Side-chain replacements in a minibinder against a Bacillota HTH domain-containing protein

The surface this binder covered was mostly helical, with exposed hydrophobic side chains, charged residues around them and a glycine-containing loop to one side. It belongs to an HTH domain-containing protein from Bacillota, and the binder was a helical minibinder of 91 residues. All the structures and binding outcomes here came from computation, and none was measured.

Target sequence: MLVKSDSEKEKKIVEDIITNDEQLKQQHELFVAEMAFKQEMINARKTLSLTQKDVSRLSGLSQQAVSRIENGASGTISTVIKYLNSLGYTLSIKKNC

Starting binder sequence: MSERERRRLLRAIFRFFLREFREASEEGDIEALYEILEEIRKFFSSPIGNFIYFLVRSMQEGRNPESLDRVVDQLLEHLDEEDEEEEEEFQ

A model of the two together, with the target as the first chain:
């Protein structure tokens, strides 16, 4: 039987590790933002009831490329745009204020 | 098992996998690193597992492996500090 730890305590541990390493902190922040965005892409695809194969067909990306971008592998902005366009989305820039 | 004993067990499990992770990293064994990550994810929620995945991906992408060793050291030190704090609270 697996035993799970407290999520908030684990977040604190990670924060403590990166606090004294600004370069690592910046790299980690970018990673977290990337993974959150990729989860939104997956959620949008599933909301439309599309498979990765459907996205591959609609976007022109290989099914391997679709799987890689969803699973957190680094990808190009061109790949992200093709993915999003296949779902009927466009990519735009908004200011955070 | 008490909550304190459970936390101490989880820290011991994490120490074990961190030592295995460092060894695999020194050998450059990427497949072993991912296998160790999957074991870590069985015992910890998303924050620790995702952080370790971030480190593995950075290493696979050719980023500084010495940062990995430093992070492992800091994680081990953090776990030692938690053990000491719990022993003080127990008194």
């Amino acid at each position: 039987m697996l035993v799970k730890s407290d999520s908030e305590k684990e977040k604190k541990i990670v924060e403590d590790i990166i606090t004294n390493d600004e370069q690592l902190k910046q790299q980690h922040e970018l990673f977290v933002a990337e993974m959150a965005f990729k989860q939104e892409m997956i959620n949008a695809r599933k909301t439309l009831s599309l498979t990765q194969k459907d996205v591959s067909r609609l976007s022109g990306l290989s099914q391997q490329a679709v799987s890689r971008i969803e699973n957190g592998a680094s990808g190009t902005i061109s790949t992200v745009i093709k993915y999003l366009n296949s779902l009927g989305y466009t990519l735009s820039i908004k200011k955070n204020c | 098992m008490s909550e304190r004993e459970r936390r101490r067990l989880l820290r011991a499990i994490f120490r074990f996998f961190l030592r295995e992770f460092r060894e695999a990293s020194e050998e450059g064994d990427i497949e072993a690193l991912y296998e160790i990550l999957e074991e870590i994810r069985k015992f910890f929620s998303s924050p620790i597992g995702n952080f370790i995945y971030f480190l593995v991906r950075s290493m696979q992408e050719g980023r500084n492996p010495e940062s990995l060793d430093r992070v492992v050291d800091q994680l081990l030190e953090h776990l030692d500090e938690e053990d000491e704090e719990e022993e003080e609270e127990f008194q």

1. Against the target, the F43->Y/F51->L/H78->K variant was predicted to perform on par with the starting design, which was retained. Binder F51, in helix 3, had lain against target V14, I17, I18 and H28, whereas the smaller leucine reached only V14 and I18. Lysine at 78 kept the histidine's contact with target I13, and position 43 stayed off the interface. The binder also shifted, bringing its F44 against target M35, which may have offset the lost contacts.

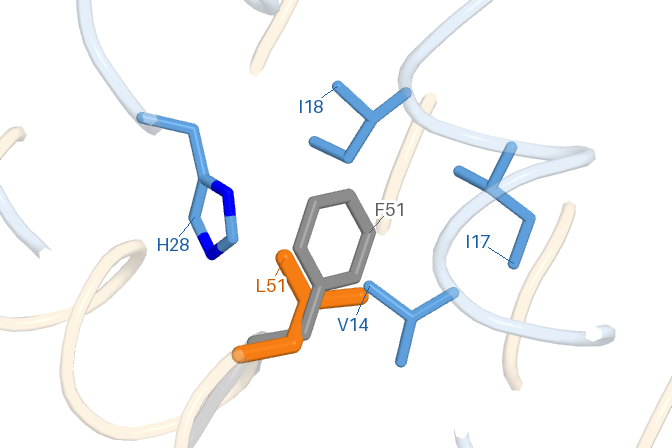
Binder F51->L beside target V14, I17, I18 and H28, with the old side chain gray, the new one orange and target residues blue. Only one of the repeated predictions is pictured each time, with dashes for its possible hydrogen bonds; some don't hold up in repeat predictions, and the text doesn't count them.

2. S45->T/V71->H/L75->S was predicted to weaken binding and was dropped. Binder V71 and L75, both in helix 4, had covered target I17, while the loop residue S45 had no lasting contact. The variant could not be placed reliably on the target. Putting polar groups against an exposed isoleucine is a plausible cause, although the replacements were not tried separately.

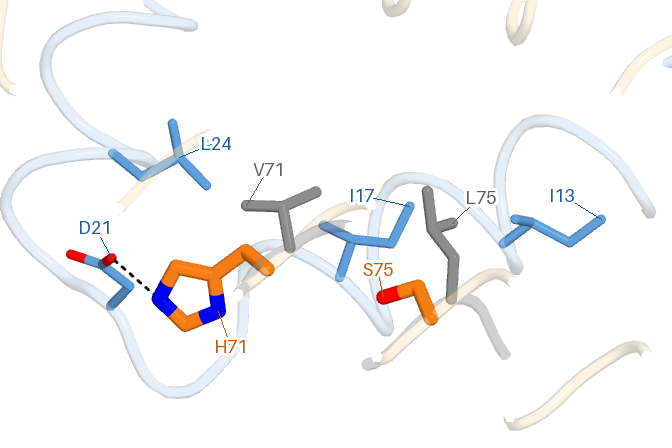
Binder V71->H and L75->S with target I13, I17, D21 and L24.

3. Here R41->L/S46->T/E86->D kept predicted binding steady, so the starting design stayed. Binder positions 41 and 86 were clear of the target before and after, and threonine at 46 only grazed target E10, as serine had. Binder R57 lost its hydrogen bond to the backbone of target G72 with no evident net cost.

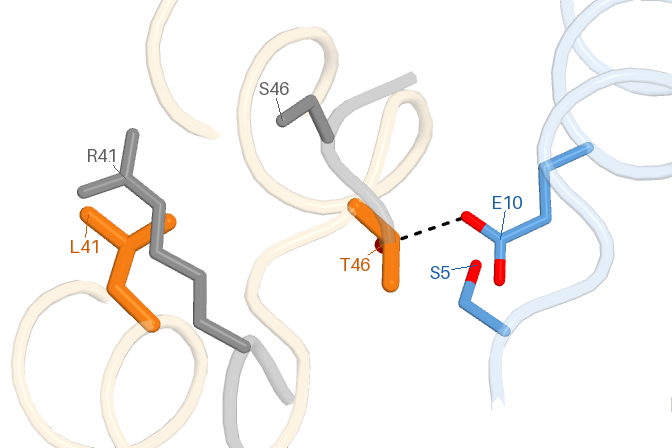
Binder S46->T and R41->L with target S5 and E10.

4. The P65->I variant came out level with the starting design in the prediction and was not kept. Neither side chain at this loop position held on to the target. The binder did settle differently: its R6 formed a salt bridge with target E10, its E3 came up against the like-charged target D6, and its Q74 left target I17. Those gains and losses may have cancelled.

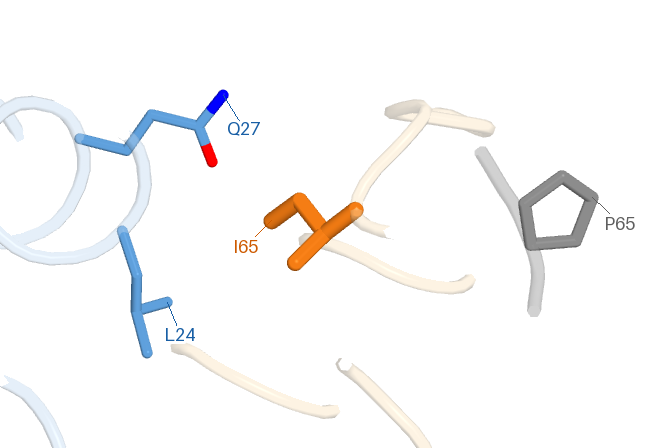
Binder P65->I near target L24 and Q27, with the old binder overlaid on the new pose.

5. L10->K/N50->E/E61->K was predicted to strengthen binding, and the variant became the best design so far. Binder L10, in helix 1, had made no lasting contact, but lysine there formed salt bridges with target D6 and E10. In helix 3, E50 rested on target F31, which asparagine had only brushed, while K61 gave up the glutamate's hydrogen bond to target S74. The binder moved as well, setting its F44 against target M35. A positive charge beside an acidic patch is an attractive explanation, but the lysine's share was not isolated.

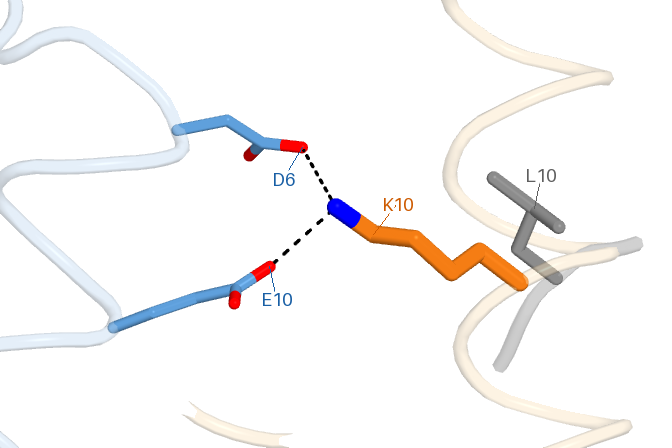
Binder L10->K with target D6 and E10, with the old binder overlaid on the new pose.

6. On this new background, P65->I left predicted binding unchanged and was set aside. The isoleucine just grazed target L24, where proline had made no regular contact. So light a touch apparently buried too little surface to matter.

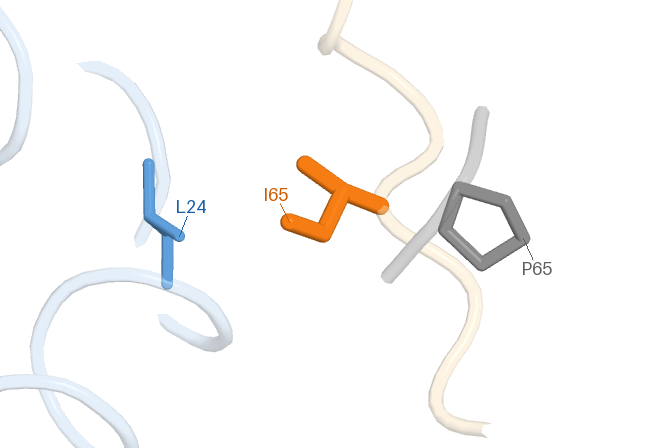
Binder P65->I beside target L24.

7. The K10->L/L75->Y/H78->Y variant was predicted to perform far worse than the best design so far, and it was discarded. No dependable model of the complex emerged. Leucine at binder position 10 could not make the salt bridges to target D6 and E10, though the starting design had docked with that same leucine. This suggests that the tyrosines contributed, perhaps by crowding helix 4 where L75 had met target I17 and H78 had met target I13.

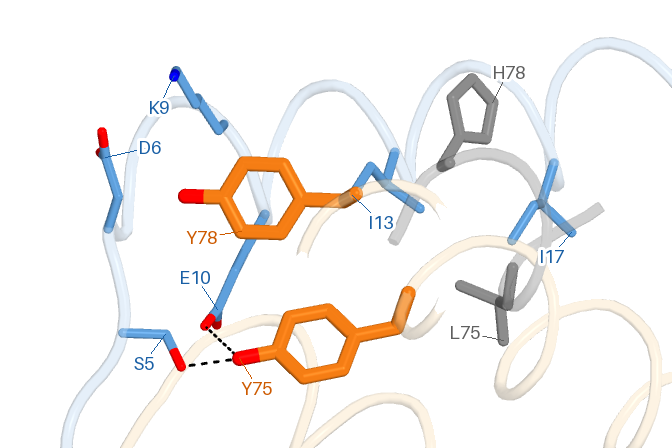
Binder H78->Y and L75->Y with target S5, D6, K9, E10, I13 and I17.

8. R57->Y was predicted to strengthen binding, giving a new best design so far. The arginine, in binder helix 3, had leaned on target F31, paired with target E34 and hydrogen-bonded to the backbone of target G72. Tyrosine lay against F31, E34, M35 and G72 and made a hydrogen bond to E34. Its ring probably suited this partly hydrophobic site while the hydroxyl still satisfied the carboxylate. Elsewhere, binder R63 took over the salt bridge to target E34 and reached L30, and binder E66 made a backbone hydrogen bond with target Q23. Binder F44 and F51 lost touch with target M35 and H28, respectively.

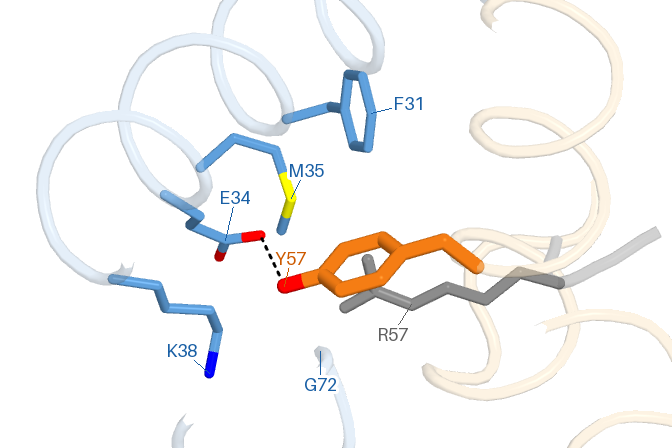
Binder R57->Y among target F31, E34, M35, K38 and G72.

9. Here Y34->F/F51->Y/K61->R lowered predicted binding sharply, and none of it was carried forward. Binder F34 stayed against target R68 and added S74, while R61 traded the lysine's contact with S74 for a hydrogen bond to the backbone of target A73. Tyrosine at 51 kept target V14, I17 and I18 but lost L24. Burying a hydroxyl in that hydrophobic patch could be costly, yet such modest contact changes do not fully explain so large a drop.

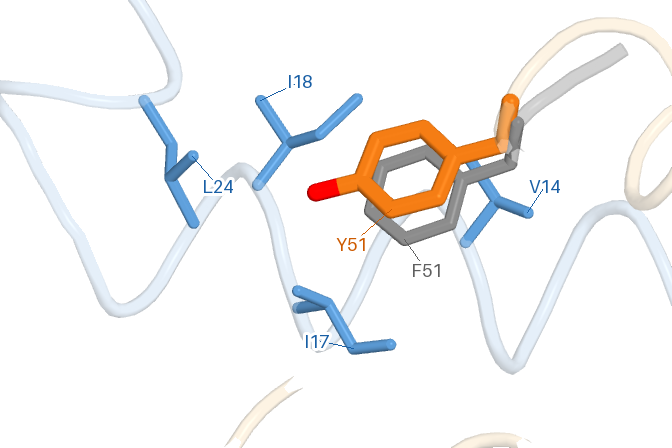
Binder F51->Y with target V14, I17, I18 and L24.

10. The E3->F variant was predicted to match the best design so far and was not adopted. Binder E3, near the start of helix 1, had only skimmed target V3, and the phenylalanine found no lasting partner. Binder E82 drew near the like-charged target D6, with no clear net penalty.

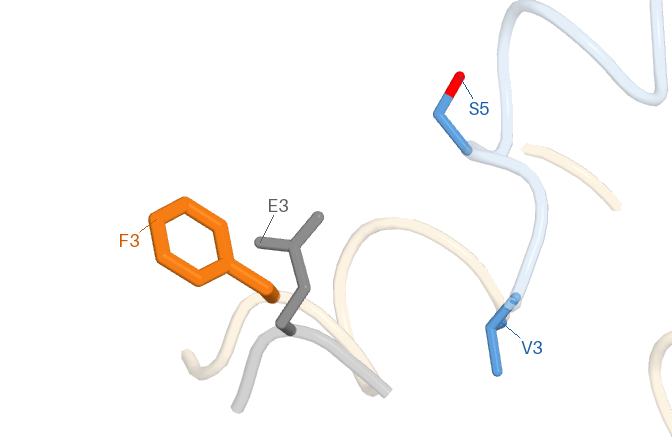
Binder E3->F near target V3 and S5.

11. Y34->E/F44->R/E77->Q was predicted to tighten binding, and this variant took over as the best design so far. Binder Y34, in helix 2, had simply rested against target R68, whereas glutamate formed a salt bridge with it. The loop residue R44 brushed target F31 and M35, which phenylalanine had no longer been reaching, and position 77 remained away from the target. Binder E85 also paired with target K9, while binder E82 approached target D6. The charge match with R68 is a likely contributor, though it was never tested alone.

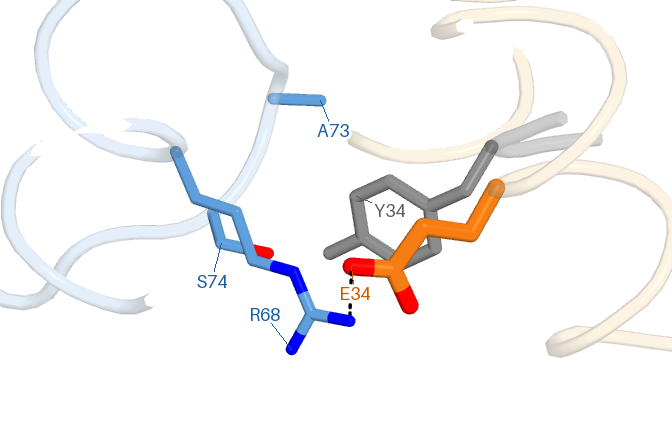
Binder Y34->E with target R68, A73 and S74.

12. Here Y57->Q lowered predicted binding, so the tyrosine stayed. By now its ring lay against target F31, E34, M35, K38, G72 and A73, with a hydrogen bond to E34. Glutamine managed only a hydrogen bond to the backbone of G72. Binder K61 picked up a salt bridge to target E34 and binder F51 swapped target L24 for H28, but binder R11 and L37 lost target D6 and G72, respectively. Since tyrosine had outdone both arginine and glutamine as a single replacement, broad aromatic coverage appears to be what this site rewarded.

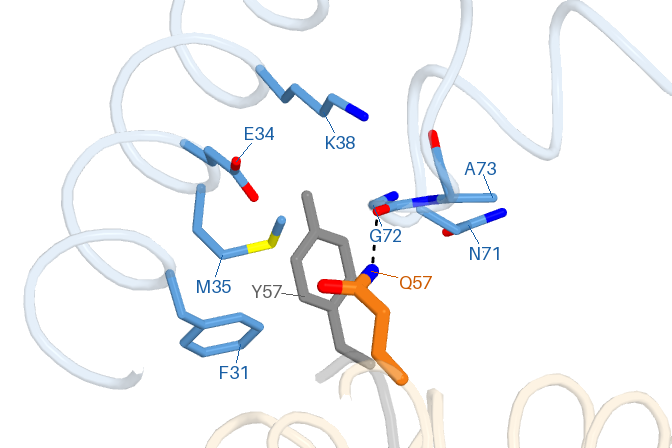
Binder Y57->Q among target F31, E34, M35, K38, N71, G72 and A73.

13. The R41->Q/I48->G/Y53->P variant was predicted to fall far short of the best design so far and was rejected. Its position on the target was uncertain. Binder I48 had covered target E10 and I13 and made a backbone hydrogen bond with E10. Binder Y53 had touched target F31 and hydrogen-bonded to the backbone of N71, a residue that binder R41 also contacted. Glycine and proline removed two large side chains, and both tend to destabilize helices, so helix 3 itself may have suffered.

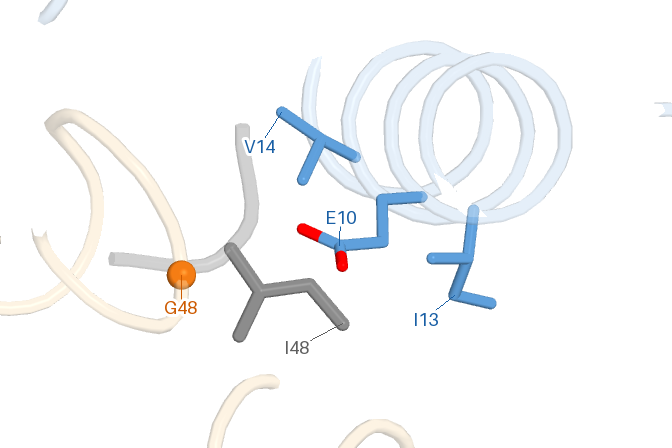
Binder I48->G with target E10, I13 and V14, with the variant overlaid on the earlier design's pose.

14. R44->M/S58->K/E85->Y was predicted to weaken binding greatly and was not retained. Binder K58 touched target L24 and hydrogen-bonded to Q27, which serine had only grazed, and binder E50 and F51 both reached target H28. However, M44 merely brushed target M35, and Y85 lost the salt bridge to target K9. The binder's R11 and E34 also lost their salt bridges to target D6 and R68, and its L37 left G72. New central contacts seem not to have made up for those lost around the rim.

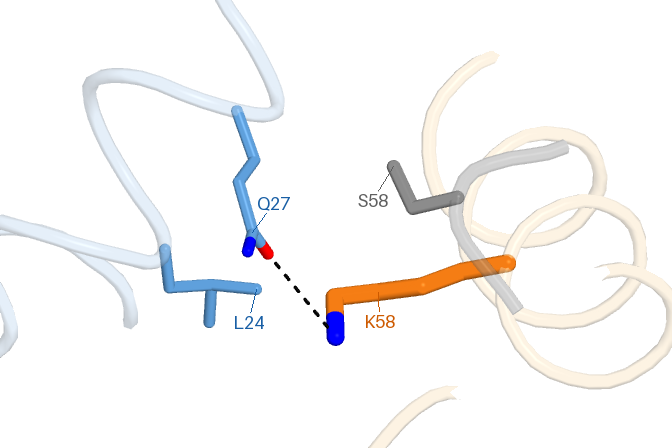
Binder S58->K with target L24 and Q27.

15. Here I48->N/Y57->R/H78->V cut predicted binding steeply, and the best design so far stood. The modelling produced no trustworthy arrangement of the two proteins. Binder I48 and H78 had both covered target I13, so a polar asparagine and a short valine may have left it poorly shielded. Arginine at 57 also undid an earlier gain, although previous designs had docked with it, making it an unlikely sole cause.

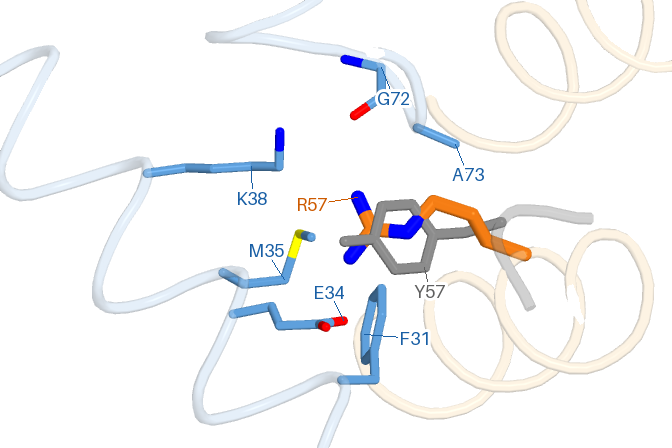
Binder Y57->R with target F31, E34, M35, K38, G72 and A73, with the variant overlaid on the earlier design's pose.

16. The Q74->M variant was predicted to perform about as well as the best design so far, and glutamine was kept. Both side chains reached from binder helix 4 to target I17. With binder F51, V71 and L75 already around that isoleucine, extra hydrophobicity probably had little to add.

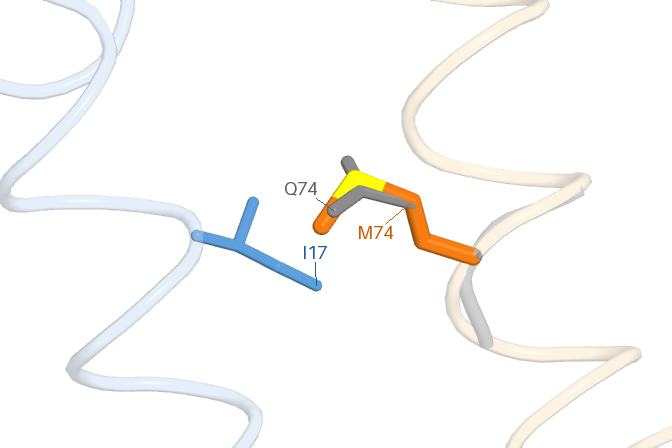
Binder Q74->M beside target I17.

17. P47->Y made no clear difference to predicted binding and was not taken forward. Proline, at the start of binder helix 3, had sat against target E10 and K11. Tyrosine kept those contacts, extended to target S7 and added a backbone hydrogen bond with E10. This polar edge evidently had room for a ring but offered little in return.

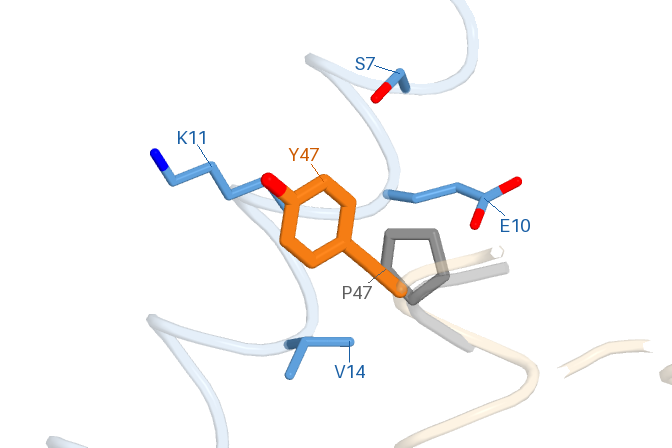
Binder P47->Y with target S7, E10, K11 and V14.

18. Here R7->I held predicted binding steady, and the arginine remained. Binder R7 had touched target D6 without forming a salt bridge, and isoleucine made the same kind of contact. The pairing of binder E85 with target K9 disappeared, which suggests that it was dispensable on its own.

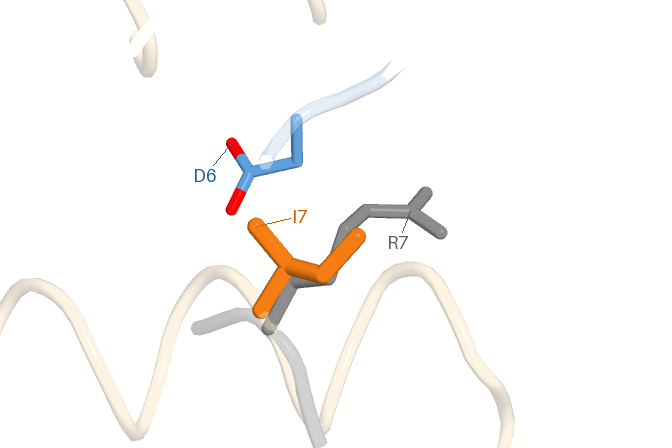
Binder R7->I beside target D6.

The best design overall was variant 11, carrying L10->K/Y34->E/F44->R/N50->E/R57->Y/E61->K/E77->Q. It was predicted to bind far better than the starting design, and its interface was modelled with confidence.

Final binder sequence: MSERERRRLKRAIFRFFLREFREASEEGDIEALEEILEEIRKFRSSPIGEFIYFLVYSMQKGRNPESLDRVVDQLLQHLDEEDEEEEEEFQ

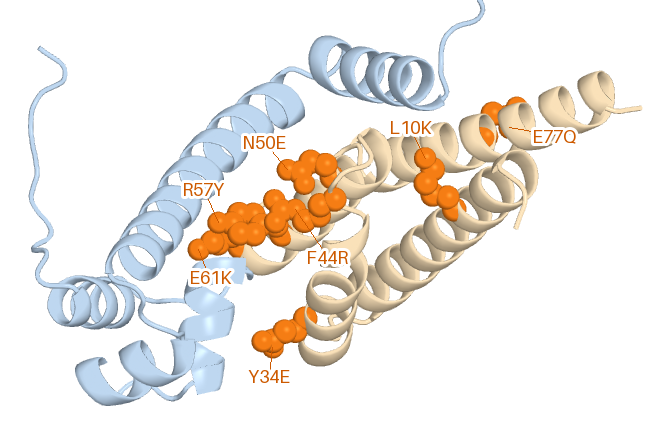
The whole final complex, with the target pale blue, the binder pale orange and the side chains that differ from the start shown as orange spheres.

For this target, the predictions favored a hydrophobic center carried by binder helices 3 and 4. Binder I48 and H78 covered target I13, V71 and L75 covered I17, and F51 spanned V14, I17, I18 and L24, with the aromatic Y53 and F54 against target F31. The clearest preference was for tyrosine at binder position 57, between target F31, E34 and M35 and the G72 loop.

Around that center, the predictions favored complementary charges: lysine at binder position 10 facing target D6 and E10, and glutamate at 34 facing target R68. Both arrived alongside other replacements, so their individual value is less certain. Single replacements at binder positions 3, 7, 47, 65 and 74 made little difference.

The predictions disfavored variants with polar residues at binder positions 48, 71 or 75, glycine and proline within helix 3, or tyrosine at 51, 75 or 78, although a variant with L51 and K78 was tolerated. These cautions all came from combined replacements. Together they point toward keeping the central hydrophobic fit intact and matching the target's charges around the rim.